User: The target is a DUF732 domain-containing protein from Mycolicibacterium mengxianglii, possibly just one domain of it: MAALLIGGCGGDEQAAADETFISDLSSDDYWRNTDRANAIDAGHAFCDAVIDLNSQGKTGVDAVSRMLGRYGLKSGPVLLKAAKTNYCPDVDLG

The starting binder is a nanobody of 122 residues: QVQLVESGGGVVQAGGSLRLSCAASGSNFLVVTMAWYRQAPGNVRRLVAAIFMATGSTNYEDSVRGRFTISRDNAENTVSLQMNSLKPEDTAIYYCNVHFFDLASLEVYESWGQGTQVTVSS

Where do the two meet?

Expert: The site is formed by the target's helical residues V61, V64, S65, L68, G69, P77, L80, K81 and K84, and its loop residues L73, L93 and G94. All structures and effects described here come from a structural model, so they are plausible predictions that no experiment has checked. Both chains are numbered sequentially, without an antibody numbering scheme.

In the binder's CDR1, L30 lies against target V61, V64 and S65, and V32 against L68 and L73. F52 in CDR2 meets L68 and G69. CDR3 supplies the rest: H99, F101, L103, L106 and V108 rest on largely nonpolar surface, and E107 forms a salt bridge with target K81.

Each step mutates the binder and is compared with the reference, the best design so far.

User: The first step is S105D in CDR3, where the serine only grazes target K81. What happens?

Expert: Predicted affinity is essentially unchanged, so the starting design remains the reference. The aspartate also just grazes K81, while binder F101 picks up target P77 and binder L106 picks up L93. An acid near a lysine can look attractive, but this one forms no salt bridge and probably sits too far out to matter.

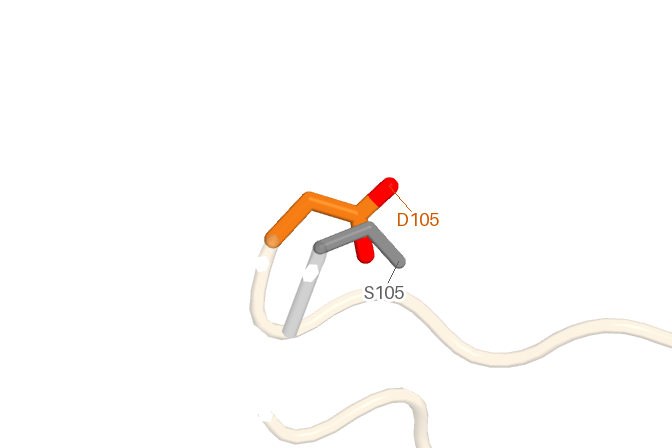
S105D, with no target residue near enough to draw; close-ups show the old side chain in gray, the new one in orange and target residues in blue. Throughout, dashed lines are the polar contacts of just the one model drawn; only those that persist from model to model count as bonds in the text.

User: What about A54L/L106W? A54 in CDR2 brushes target S65, and L106 in CDR3 rests against K81.

Expert: The pair is predicted to bind about as well as the reference and is not kept. L54 reaches target S65 and R66, W106 spreads over F46, L80, K81, K84 and L93, and binder F101 gains L93. There is evidently room for larger side chains, but the wider contact brings no predicted benefit, and the contacts do not reveal why.

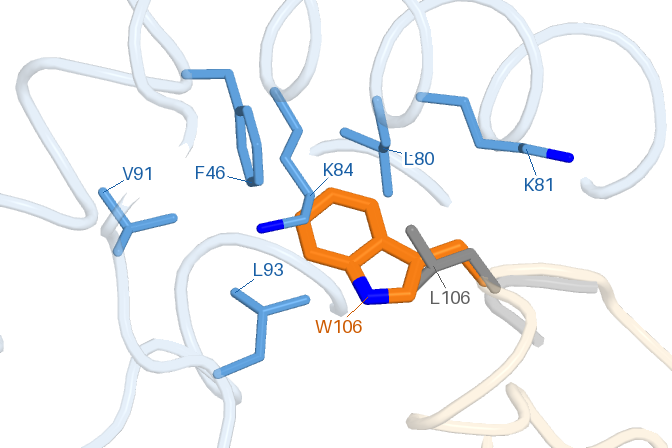
L106W with target F46, L80, K81, K84, V91 and L93.

User: S57 in CDR2 has no lasting contact with the target. How does S57A fare?

Expert: The model sees no real difference, and the reference stands. The alanine also stays clear of the target, so the serine's hydroxyl probably contributes little.

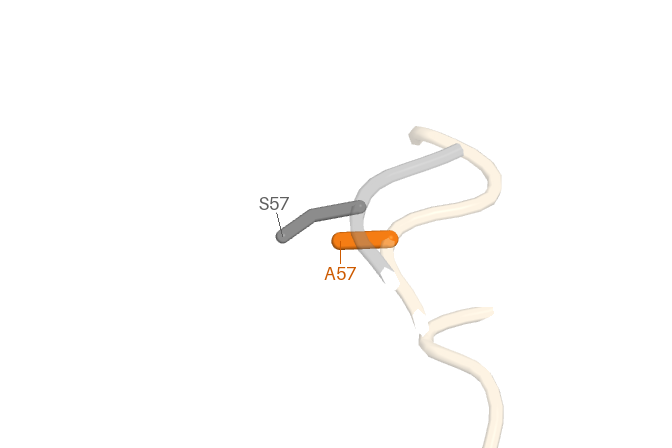
S57A, with no target residue close enough to be shown.

User: Next is F29I/F52W. F29 in CDR1 makes no regular target contact, while F52 lies on target L68 and G69.

Expert: This is expected to enhance affinity, and the double mutant becomes the reference. I29 remains off the target, whereas W52 keeps L68 and G69 and extends to L73. Glycine has no side chain, so a broad ring can lie close to the helix at G69 while covering the neighboring leucines. That makes W52 the likelier contributor, though the two mutations are not tested separately.

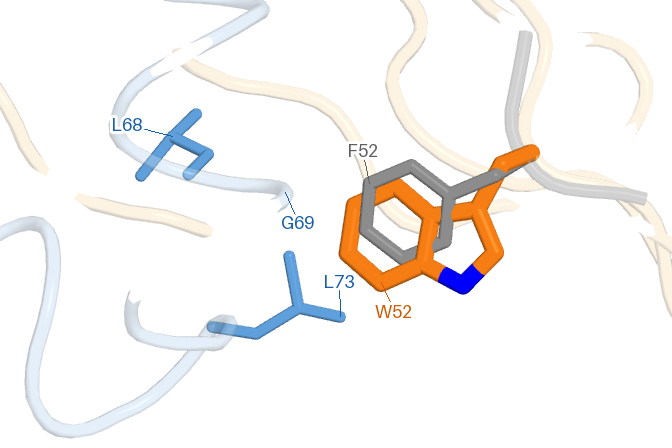
F52W with target L68, G69 and L73.

User: And L30S/W52Y? L30 covers target V61, V64 and S65, and W52 covers L68, G69 and L73.

Expert: That variant is predicted to bind far more weakly and is dropped. S30 makes a hydrogen bond to S65 but leaves both valines, and Y52 retains only G69. Binder F101 gains target P77 and binder L103 gains V64, without making up the difference. Losing nonpolar cover in two places is the likely cost, although the share of each mutation is unknown.

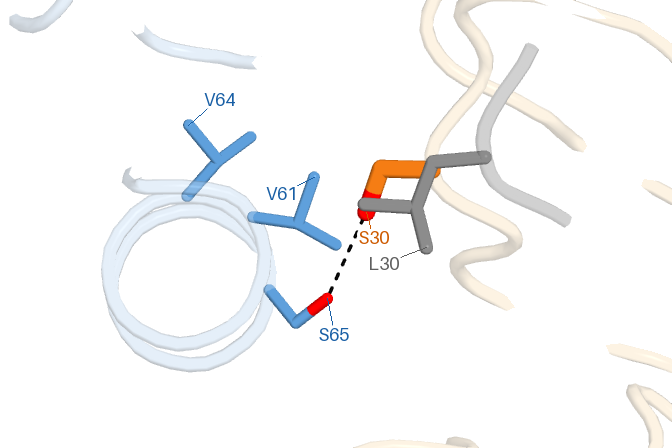
L30S with target V61, V64 and S65.

User: L103 in CDR3 sits against target L93 and G94. What does L103F do?

Expert: It is predicted to bind more tightly, so it joins F29I/F52W in the reference. F103 holds L93 and G94 and also reaches target V61, while binder L30 gives up V61 and V64. The larger, flat ring probably fits the space between the target's helix and loop better than leucine does.

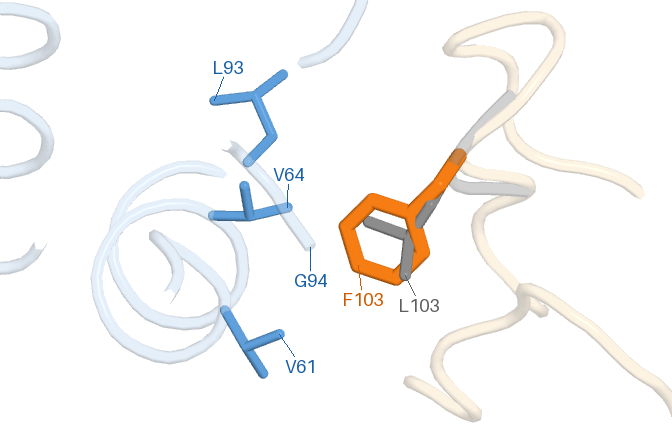
L103F with target V61, V64, L93 and G94.

User: Then comes T33Y/F103L. T33 in CDR1 has only a glancing contact with target L73, and F103 touches V61, L93 and G94.

Expert: The combination is expected to reduce affinity sharply, and the reference is unchanged. L103 loses V61, and Y33 still only skims L73. Binder L30 regains target V64, but W52 loses L68. Undoing L103F should account for part of the drop. Its size suggests that the tyrosine adds a penalty, perhaps by crowding W52.

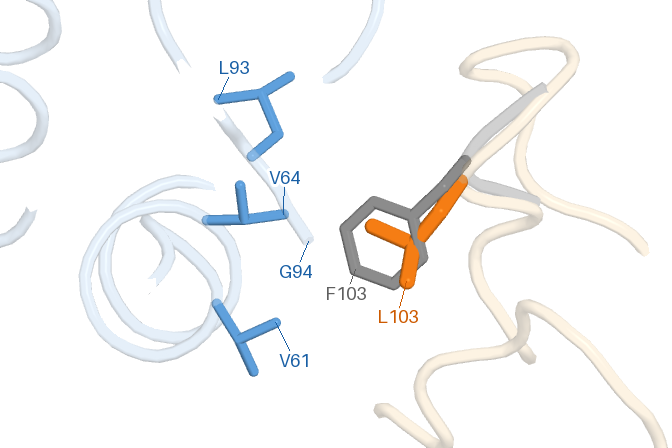
F103L with target V61, V64, L93 and G94.

User: What about L106P/V108D in CDR3? In the reference, L106 contacts target L80 and K81, and V108 contacts L68, L73 and P77.

Expert: By the model, this variant is much less likely to bind, and it is set aside. It cannot be placed on the target reliably, so there are no new contacts to describe. Proline restricts the backbone and could distort the loop, while aspartate brings a charge to a nonpolar patch. Either or both could be responsible.

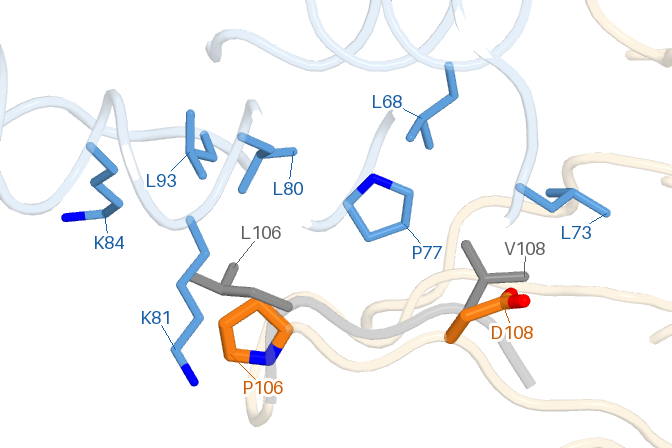
L106P/V108D with target L68, L73, P77, L80, K81, K84 and L93.

User: F101 in CDR3 lies among target V64, L68 and L80. How does F101L compare?

Expert: Predicted binding stays about level, and the reference keeps F101. The leucine holds only L80. Elsewhere, binder L30 shifts from target S65 to V64, and binder L106 gains L93. A smaller hydrophobic side chain seems adequate here, possibly because its neighbors take up some of the slack.

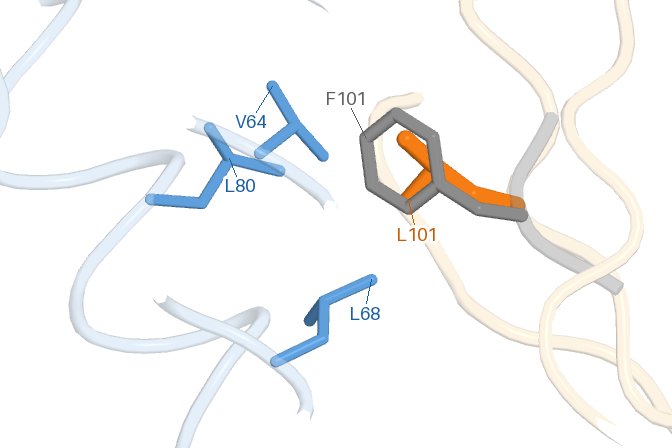
F101L with target V64, L68 and L80.

User: And F101D, replacing that same ring among V64, L68 and L80?

Expert: It is predicted to impair binding severely and is not kept. The model finds no dependable arrangement for the complex. Aspartate is close to leucine in shape, so its charge is the likely problem: it would have to shed water among hydrophobic side chains that offer nothing to pair with.

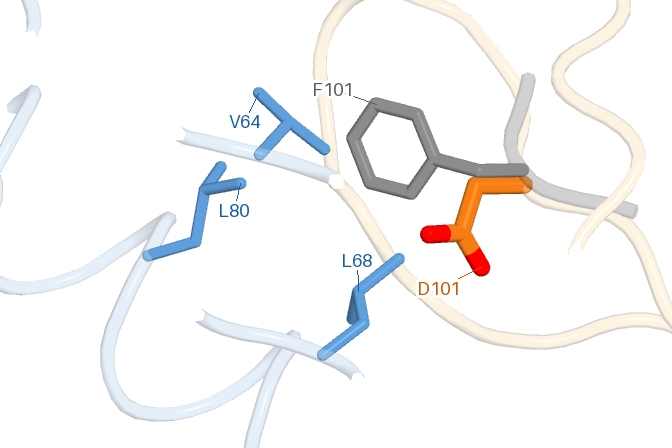
F101D laid onto the earlier design's pose, with target V64, L68 and L80.

User: Next is F103L/E107S. F103 touches target V61, L93 and G94, and E107 has the salt bridge to K81.

Expert: This pair is predicted to bind worse, so the reference holds. L103 again loses V61 as binder L30 regains V64, and S107 trades the salt bridge for a hydrogen bond to K81. Returning to leucine could explain the decline on its own, so this step does not establish how much the salt bridge is worth.

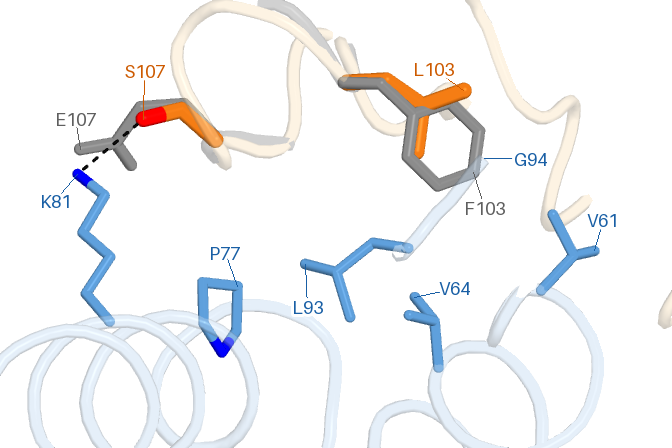
F103L/E107S with target V61, V64, P77, K81, L93 and G94.

User: What happens with L30A/L106E? L30 now rests on target S65, and L106 on L80 and K81.

Expert: The model expects a large reduction in affinity, and neither mutation is carried forward. A30 only brushes V61. E106 stays against L80 and K81 and adds a salt bridge to target K84, which is not enough to offset the loss. The cause may be the shortened side chain at 30, a charge beside the nonpolar L80, or both.

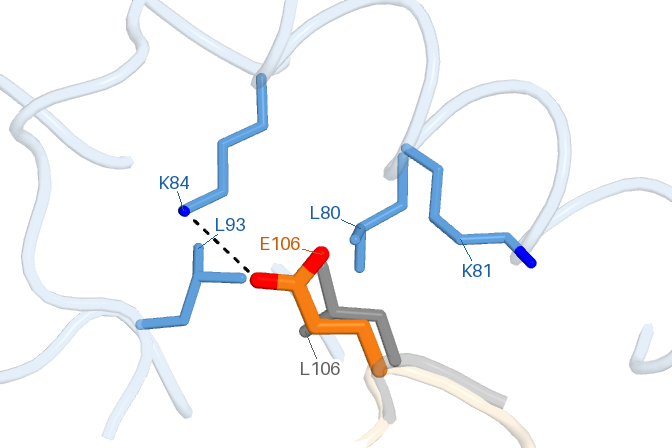
L106E with target L80, K81, K84 and L93.

User: How about F103V, at the position touching target V61, L93 and G94?

Expert: Valine is predicted to bind more weakly, so F103 stays. V103 keeps only G94, even though binder L30 recovers target V61 and V64. The side chain is hydrophobic but probably too short to span this part of the site.

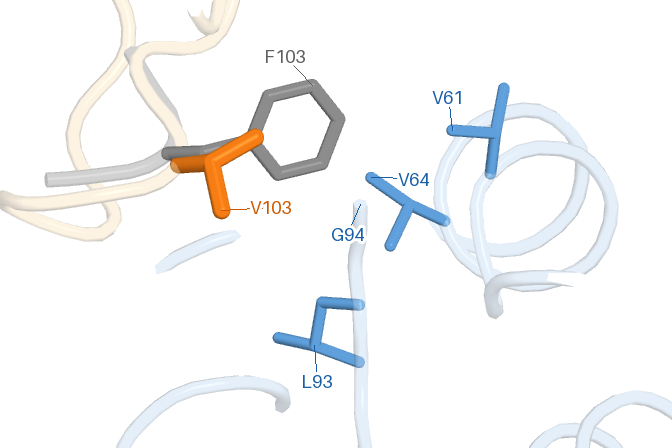
F103V with target V61, V64, L93 and G94.

User: And F103Y, which adds a hydroxyl to the ring lying by V61, L93 and G94?

Expert: Expected affinity is about the same, and the reference is retained. Y103 contacts L93 and G94 but not V61, and binder L30 moves from target S65 to V64. Tyrosine and leucine thus touch the same target residues, yet only tyrosine matches phenylalanine. This suggests that a large aromatic ring matters more than the V61 contact itself.

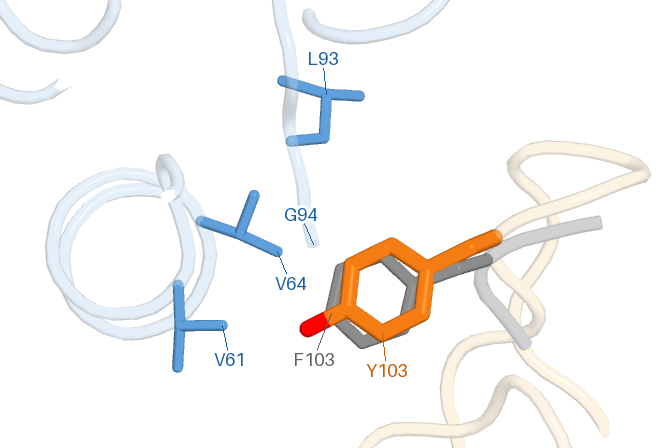
F103Y with target V61, V64, L93 and G94.

User: V32 in CDR1 lies against target L68 and L73. What does V32I do?

Expert: It leaves predicted binding much as it is and is not adopted. Isoleucine meets the same leucines, so its extra carbon apparently fits without finding anything new to cover.

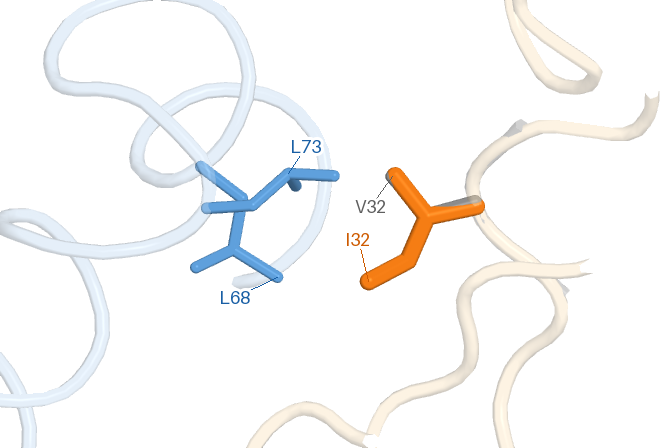
V32I with target L68 and L73.

User: What about F101G, where the phenylalanine contacts target V64, L68 and L80?

Expert: The variant is predicted to bind far worse, and the reference remains. G101 has no sustained contact with the target. Binder L30 also loses target S65, and binder L106 loses L80. Removing the side chain probably leaves a gap in the hydrophobic center and may loosen CDR3. Taken with the leucine and aspartate results, this points to a need for nonpolar bulk at 101.

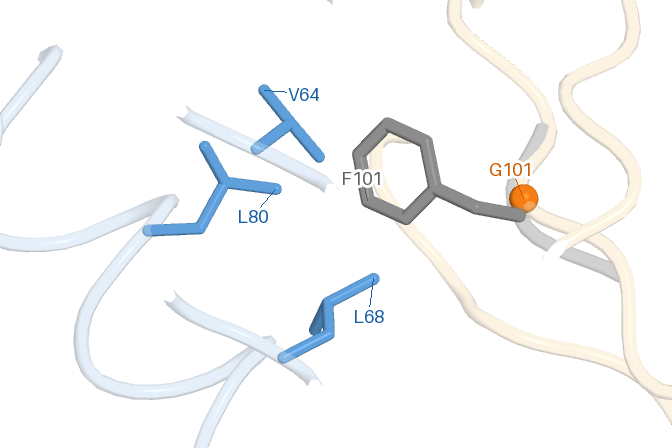
F101G with target V64, L68 and L80.

User: Which design comes out best overall?

Expert: The one carrying F29I/F52W/L103F. It is predicted to bind far better than the starting nanobody, and the model is confident about its interface.

Its sequence is: QVQLVESGGGVVQAGGSLRLSCAASGSNILVVTMAWYRQAPGNVRRLVAAIWMATGSTNYEDSVRGRFTISRDNAENTVSLQMNSLKPEDTAIYYCNVHFFDFASLEVYESWGQGTQVTVSS

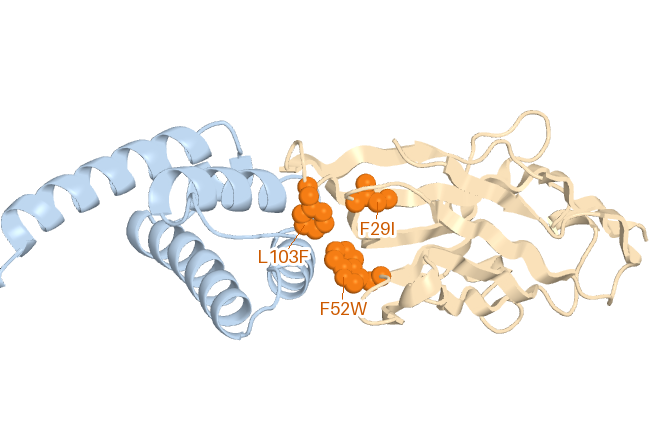
The whole final complex, with the target in pale blue, the binder in pale orange and the side chains that differ from the start as orange spheres.

User: So what does this target want from a binder?

Expert: The predictions favor well-fitted hydrophobic cover of the target's V61, V64, L68, L73, L80 and L93. The clearest evidence is in the binder's CDR3. Position 101 calls for a substantial nonpolar side chain, phenylalanine or leucine, rather than aspartate or glycine. Position 103 does best with phenylalanine or tyrosine against target L93 and G94, and less well with leucine or valine.

Evidence from paired mutations is less direct. It favors tryptophan at binder position 52 over target L68, G69 and L73, leucine at 30, leucine or tryptophan at 106, and valine at 108. Position 32 accepts valine or isoleucine. H99 on target L73 and E107 paired with K81 belong to the final interface, but their individual value is unresolved.

The predictions argue against shrinking these hydrophobic side chains drastically or giving them a charge, and they suggest caution with tyrosine at 33 and proline at 106. Changes away from the center, such as S57A and S105D, offer no predicted gain. A new hydrogen bond or salt bridge does not rescue the variants that give up nonpolar side chains, so the model favors preserving that hydrophobic fit first.